Q: The target is a bacterial YCII-related domain-containing protein, with this sequence: MYLFLVNYKKPLEEVEKNLEAHRAYLDKYYSLKKFIFSGRRNPRTGGCILCNASNEAEVKAIIKEDPFYFKGIADYEILDISLTKYAAGFEKFL

The starting design is a 125-residue nanobody: QVQLVESGGGSVQAGGSLRLSCAASGYSLSTYDIGWFRQAPGKEREGVAALFTATGGTYYADSVKGRFTVSLDNAKNTVYLQMNSLKPEDTALYYCAAWDLDSEGPGAEENADYWGQGTQVTVSA

A model of the two together, with the target as the first chain:
Amino acid sequence: MYLFLVNYKKPLEEVEKNLEAHRAYLDKYYSLKKFIFSGRRNPRTGGCILCNASNEAEVKAIIKEDPFYFKGIADYEILDISLTKYAAGFEKFL
Amino acid sequence: QVQLVESGGGSVQAGGSLRLSCAASGYSLSTYDIGWFRQAPGKEREGVAALFTATGGTYYADSVKGRFTVSLDNAKNTVYLQMNSLKPEDTALYYCAAWDLDSEGPGAEENADYWGQGTQVTVSA
Repeated sequence: MYLFLVNYKKPLEEVEKNLEAHRAYLDKYYSLKKFIFSGRRNPRTGGCILCNASNEAEVKAIIKEDPFYFKGIADYEILDISLTKYAAGFEKFL
Repeated sequence: QVQLVESGGGSVQAGGSLRLSCAASGYSLSTYDIGWFRQAPGKEREGVAALFTATGGTYYADSVKGRFTVSLDNAKNTVYLQMNSLKPEDTALYYCAAWDLDSEGPGAEENADYWGQGTQVTVSA
């Protein structure tokens, strides 16, 4: 299980210009059942994405498709997480 | 070393189609991300399409979405840009570029490992 911290490198104006393309990217990987959730952080310095992927190579390939990443709008920090506990019902995302 | 050679440019009437080719020699394009860029007279160069070969994913600029399609033919080591429903605004010099899969990809033009020479597309009203 991988948690992405998406950290903006450009002003919010540039982020907003690319939000529609970024959301289309998110929708693709939700439909492929790779993304479980995504959200905007407070304060608005970036976002996060929870990704169920098999390995780091797959994760890097998924990240490269994000317009925020390949246009240099944001950097990604990747946390590799071994789940130890979770709420009932979360199993359907595993 | 990879060498990229574009072809397929030319003149066409509005509403017409062209297919651009980006043929590579040296290394297989399947180990690179590929971007198509264009530069119209008096304008800055812009990215119009990308192919992320590790996933088969694609990107299109809003101005060409639904009209342009990028594809890779591994056997011919060639990337194509199919351009349909062409408009006068599509008139430009079109370039292909390649990024190693370990690099940050098509958005960083200055970091492209290889560029083609460009092919001219002219769309008449």

How does it sit?

A: Mainly against a helical stretch of the target, from A61 to K71. Numbering runs sequentially along each chain, with no antibody scheme. In the binder's CDR1, D33 forms a salt bridge with target K64. CDR2 contributes F52, T55 and Y59 as contacts, while in CDR3, L101 and S103 make backbone hydrogen bonds to target K64, and G107 makes one to F70. All the complexes here are models, and every binding outcome is a prediction drawn from them.

Q: Binder Y59 lies against target F70 and K71 and hydrogen-bonds to K71, while A108 grazes F70. With Y59F/A108V, is predicted binding stronger or weaker?

A: Weaker. The candidate has no reliable pose, so contacts cannot explain the loss or assign it to either change.

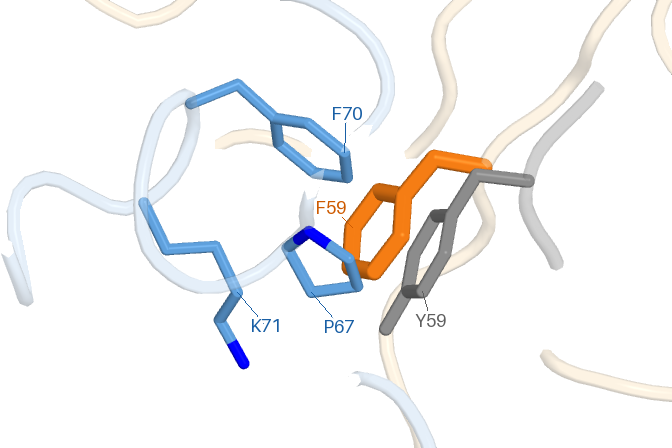
Y59F near target P67, F70 and K71, with the old side chain gray, the new one orange and target residues blue. Throughout, dashed lines are the polar contacts of just the one model drawn; only those that persist from model to model count as bonds in the text.

Q: Binder T55 rests on target A61 and hydrogen-bonds to E65, and G57 just reaches K28 and E65. What's the predicted verdict on T55I/G57H?

A: Unfavorable: much weaker binding, with no dependable pose. Isoleucine cannot supply threonine's hydroxyl, and histidine may crowd the space glycine leaves, so either could be responsible.

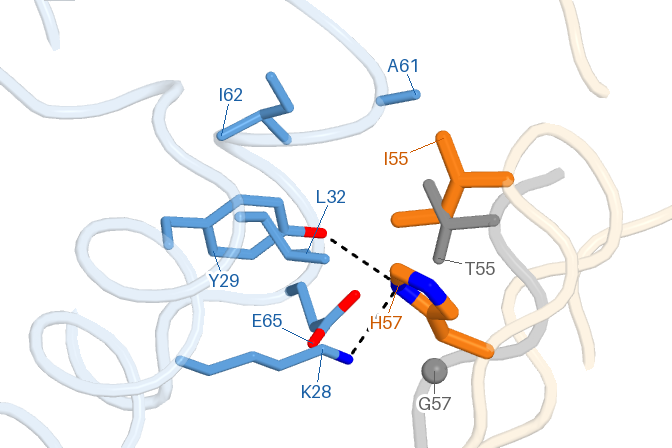
T55I/G57H near target K28, A61 and E65.

Q: Binder F52 covers target K64, E65 and F70. Should I expect F52R/T55N, which also replaces that threonine, to leave binding intact?

A: No, the prediction is far worse, and the placement is uncertain. Arginine puts a positive charge near target K64 where a nonpolar ring sat, which may hurt, though T55N could contribute too.

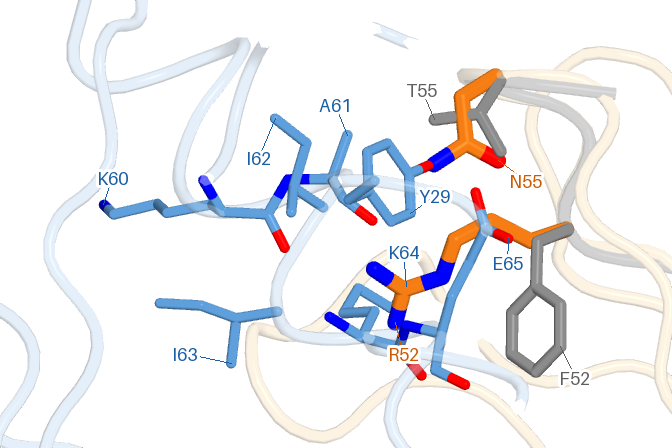
F52R/T55N laid onto the earlier pose, near target A61, K64 and E65.

Q: Binder W99 and G105, both in CDR3, have no steady target contact. Would W99Y/G105H give a stronger or weaker binder?

A: Much stronger, by prediction, and this becomes the parent sequence. H105 nestles against target Y69, G72 and D75, hydrogen-bonding to D75 and the Y69 backbone. Binder P106 now meets K64, Y69 and F70, although S103 loses its bond to K64.

Histidine offers both a flat packing surface and hydrogen-bonding nitrogens, which seems to suit this partly aromatic, partly acidic patch. Y99 still makes no steady contact, so H105 is the likelier cause, but the changes are not separated.

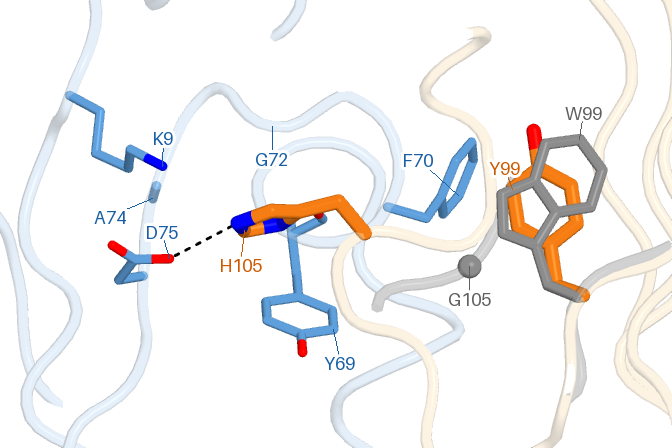
G105H/W99Y near target Y69, G72 and D75, with the old binder laid onto the new pose.

Q: Binder F52 still covers target K64, E65 and F70, and D100 skims K64. What's the verdict on F52T/D100G?

A: Unfavorable: far weaker predicted binding, and no trustworthy pose. Threonine is probably too small to replace the ring, and glycine may also loosen CDR3.

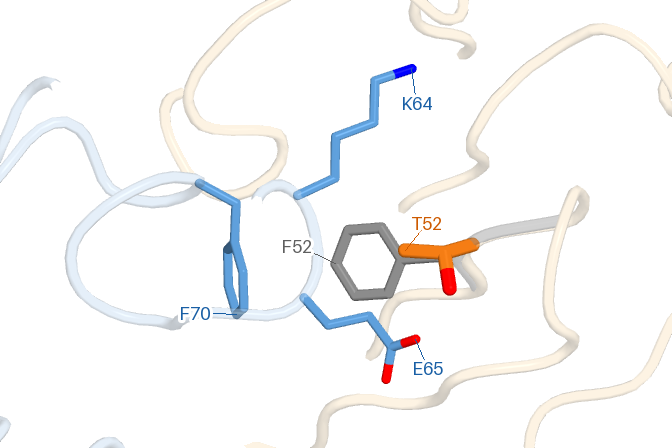
F52T laid onto the earlier pose, near target K64, E65 and F70.

Q: Binder E104 only brushes target Y69. Should I expect E104Y to leave binding intact or change it?

A: Change it, for the worse, in the model. Tyrosine gains no real contact, while neighboring H105 loses its hold on target Y69 and G72. The cost appears indirect, through the shape of the loop.

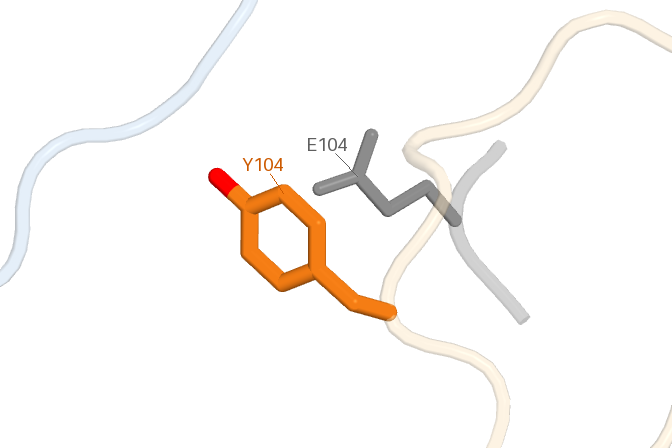
E104Y with the old binder laid onto the new pose and no target residue close enough to draw.

Q: Binder G107 shares a backbone-to-backbone hydrogen bond with target F70. Is G107V predicted to be stronger or weaker?

A: Much weaker. That bond disappears, as do H105's contacts with target Y69 and G72. Binder S103 regains its bond to K64, and E104 finds a salt bridge with K60 and a backbone bond to Y69, without making up the loss. Glycine probably permits a close backbone approach that a side chain obstructs.

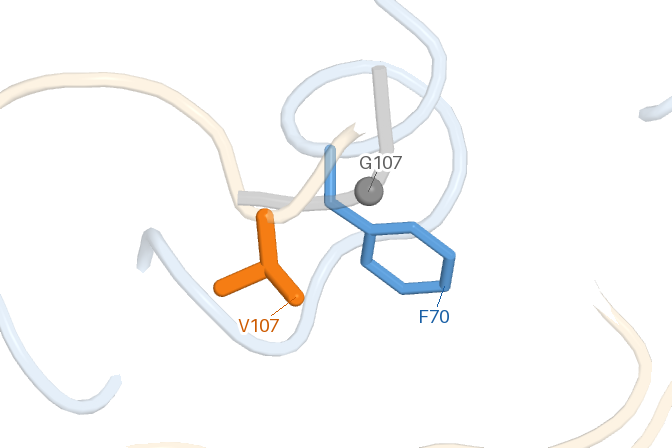
G107V beside target F70.

Q: In the parent sequence, Y59 lies across target P67, F70 and K71 and bonds to K71, while E104 grazes Y69. What's the verdict on Y59I/E104F?

A: Unfavorable: much weaker predicted binding, in a shifted pose. I59 meets target E65 and F70, and F104 meets K64. Salt bridges appear from binder D62 to target K71 and from D102 to K60, but F52 leaves F70, T55 loses its bond to E65, and H105 loses its bond to Y69. Peripheral charge pairs seem a poor trade for those central contacts.

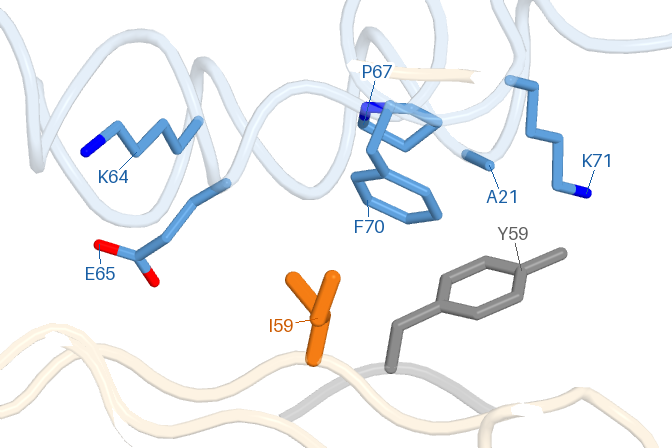
Y59I near target E65, P67, F70 and K71.

Q: Binder H105 engages target Y69, G72 and D75, and E104 brushes Y69. Should I expect E104P/H105Q to leave binding intact?

A: No, it is predicted to be far worse. Q105 touches target Y69 and F70 but makes neither of histidine's hydrogen bonds, and P106 slips off Y69. Glutamine may fit this patch poorly, or P104, still hardly touching the target, may constrain the loop.

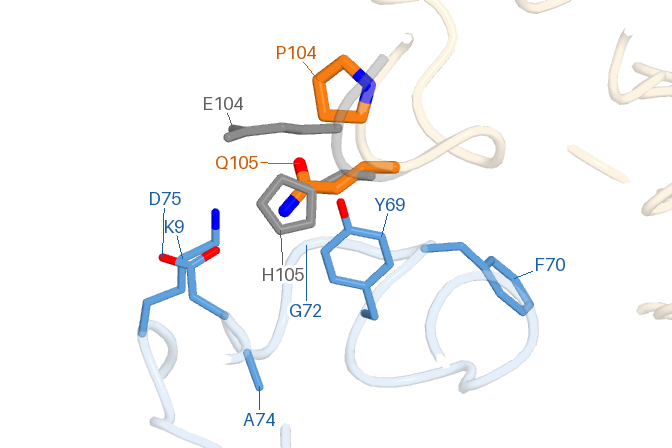
H105Q/E104P near target Y69, F70, G72 and D75.

Q: Binder G57 is at the fringe of target K28 and E65, and Y59 spans P67, F70 and K71. Would G57A/Y59L be stronger or weaker?

A: Much weaker, the model predicts, and it settles on no clear pose. Leucine lacks the flat aromatic face, and even alanine may disturb a backbone shaped around glycine.

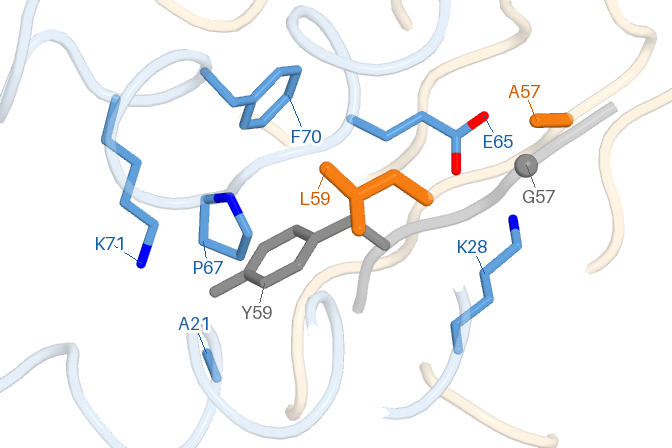
Y59L/G57A near target K28, E65, P67, F70 and K71.

Q: Binder D100 has only marginal contact with target K64. What's the verdict on D100W?

A: Unfavorable: weaker predicted binding. Tryptophan is just as marginal, so the contacts don't explain it. Losing a negative charge near the lysine is one possibility.

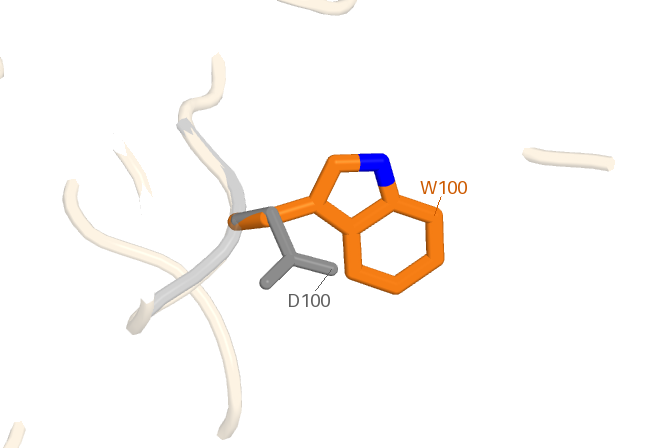
D100W, with no target residue close enough to draw.

Q: Binder F52 and Y59 both lean on target F70, with K64 and E65 also under the first, and P67 and K71 under the second. Should I expect F52M/Y59D to leave binding intact?

A: No, the prediction is far worse, without a credible pose. Both rings are gone, and aspartate is probably ill-suited to the largely nonpolar surface of P67 and F70, even with K71 nearby.

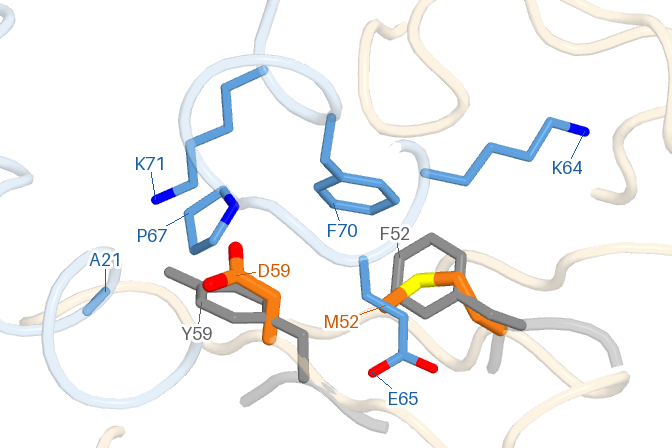
Y59D/F52M near target K64, E65, P67, F70 and K71.

Q: Binder S103 now just skims target K64, and G107 bonds to the F70 backbone. Is S103N/G107S stronger or weaker?

A: Much weaker in the prediction. N103 makes a backbone bond to target K64 and E104 makes one to Y69, but S107 loses the F70 bond and H105 lets go of Y69 and G72. The resemblance to G107V suggests that even a small side chain at 107 disrupts the loop.

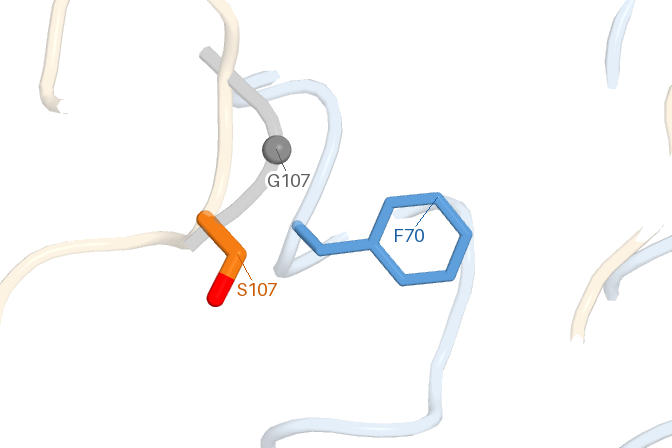
G107S beside target F70.

Q: Binder Y59 contacts target P67, F70 and K71, with a hydrogen bond to K71, and L101 bonds to K64 through the backbone. What's the verdict on Y59F/L101I?

A: Favorable: stronger predicted binding, making this the parent sequence. F59 keeps the ring's packing without the hydrogen bond, and I101 keeps the backbone bond. The hydroxyl therefore looks dispensable here, but the contacts don't show which change brings the gain.

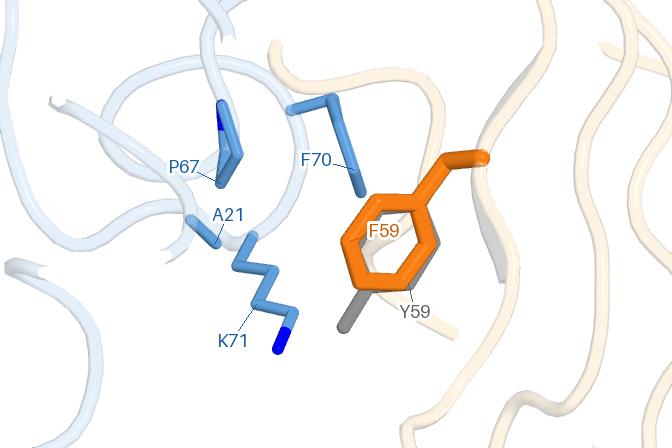
Y59F near target P67, F70 and K71.

Q: Binder A108 now has a backbone-to-backbone hydrogen bond with target F70. Should I expect A108V to leave binding intact or change it?

A: Change it, for the better, in the prediction, so it joins the parent sequence. V108 keeps the bond and adds packing against target K71, plausibly along the lysine's nonpolar stem. Y59F/A108V fares worse on the starting design, so the benefit may depend on the remodeled CDR3.

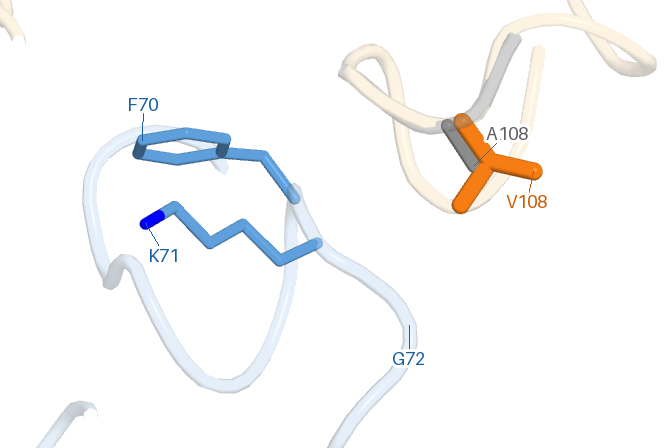
A108V near target F70, K71 and G72.

Q: Binder D33 forms the salt bridge with target K64, and G57 grazes K28 and E65. Would D33I/G57N be stronger or weaker?

A: Much weaker, as modeled. I33 hardly reaches K64. N57 gains contact with target E65 and binder A50 with F70, but T55 leaves A61, P106 leaves K64, and V108 loses its bond to F70. The missing salt bridge is a plausible cause, though every candidate replacing G57 also does badly.

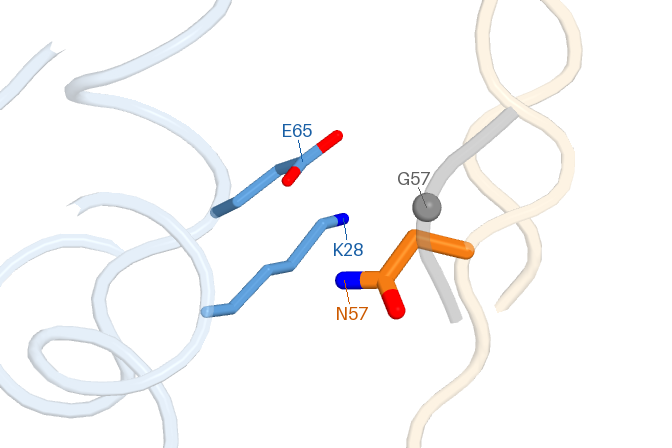
G57N near target K28 and E65.

Q: Binder F52 covers target K64, E65 and F70, and F59 covers P67, F70 and K71. What's the verdict on F52T/F59W?

A: Unfavorable: far weaker predicted binding, with no reliable pose. Tryptophan may be too bulky, but F52T appears in another poor candidate and could account for the loss alone.

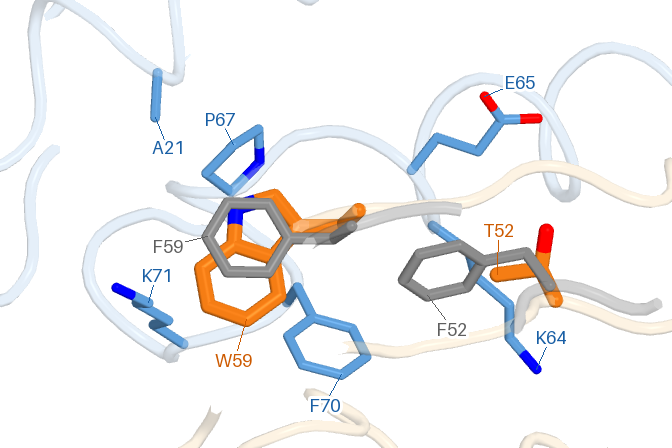
F59W/F52T near target K64, E65, P67, F70 and K71.

Q: Which design is best overall?

A: The one carrying Y59F/W99Y/L101I/G105H/A108V, which has a confidently modeled interface and is predicted to bind much better than the start: QVQLVESGGGSVQAGGSLRLSCAASGYSLSTYDIGWFRQAPGKEREGVAALFTATGGTFYADSVKGRFTVSLDNAKNTVYLQMNSLKPEDTALYYCAAYDIDSEHPGVEENADYWGQGTQVTVSA

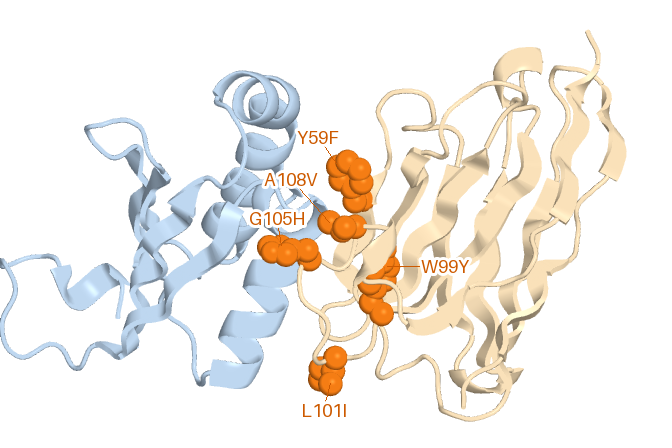
The whole final complex, with the target pale blue, the binder pale orange and side chains that differ from the start as orange spheres.

Q: What does this target want from a binder?

A: The predictions favor surrounding target F70 and K64. Phenylalanines at binder 52 and 59 flank F70, D33 pairs with the charge of K64, I101 bonds to K64 through the backbone, and T55 offers a hydroxyl to E65. In CDR3, H105 reaches target Y69, G72 and D75, P106 lies against K64, Y69 and F70, and G107 and V108 bond to the F70 backbone, with the valine also resting on K71.

They disfavor side chains at 107 and bulky aromatics at 100 or 104. Candidates that remove the ring at 52 or 59, or replace D33, T55, G57 or H105, also fare poorly, though that evidence comes from paired changes. Above all, the predictions favor keeping CDR3 seated along target Y69 to D75, since new contacts elsewhere never compensate for dislodging it.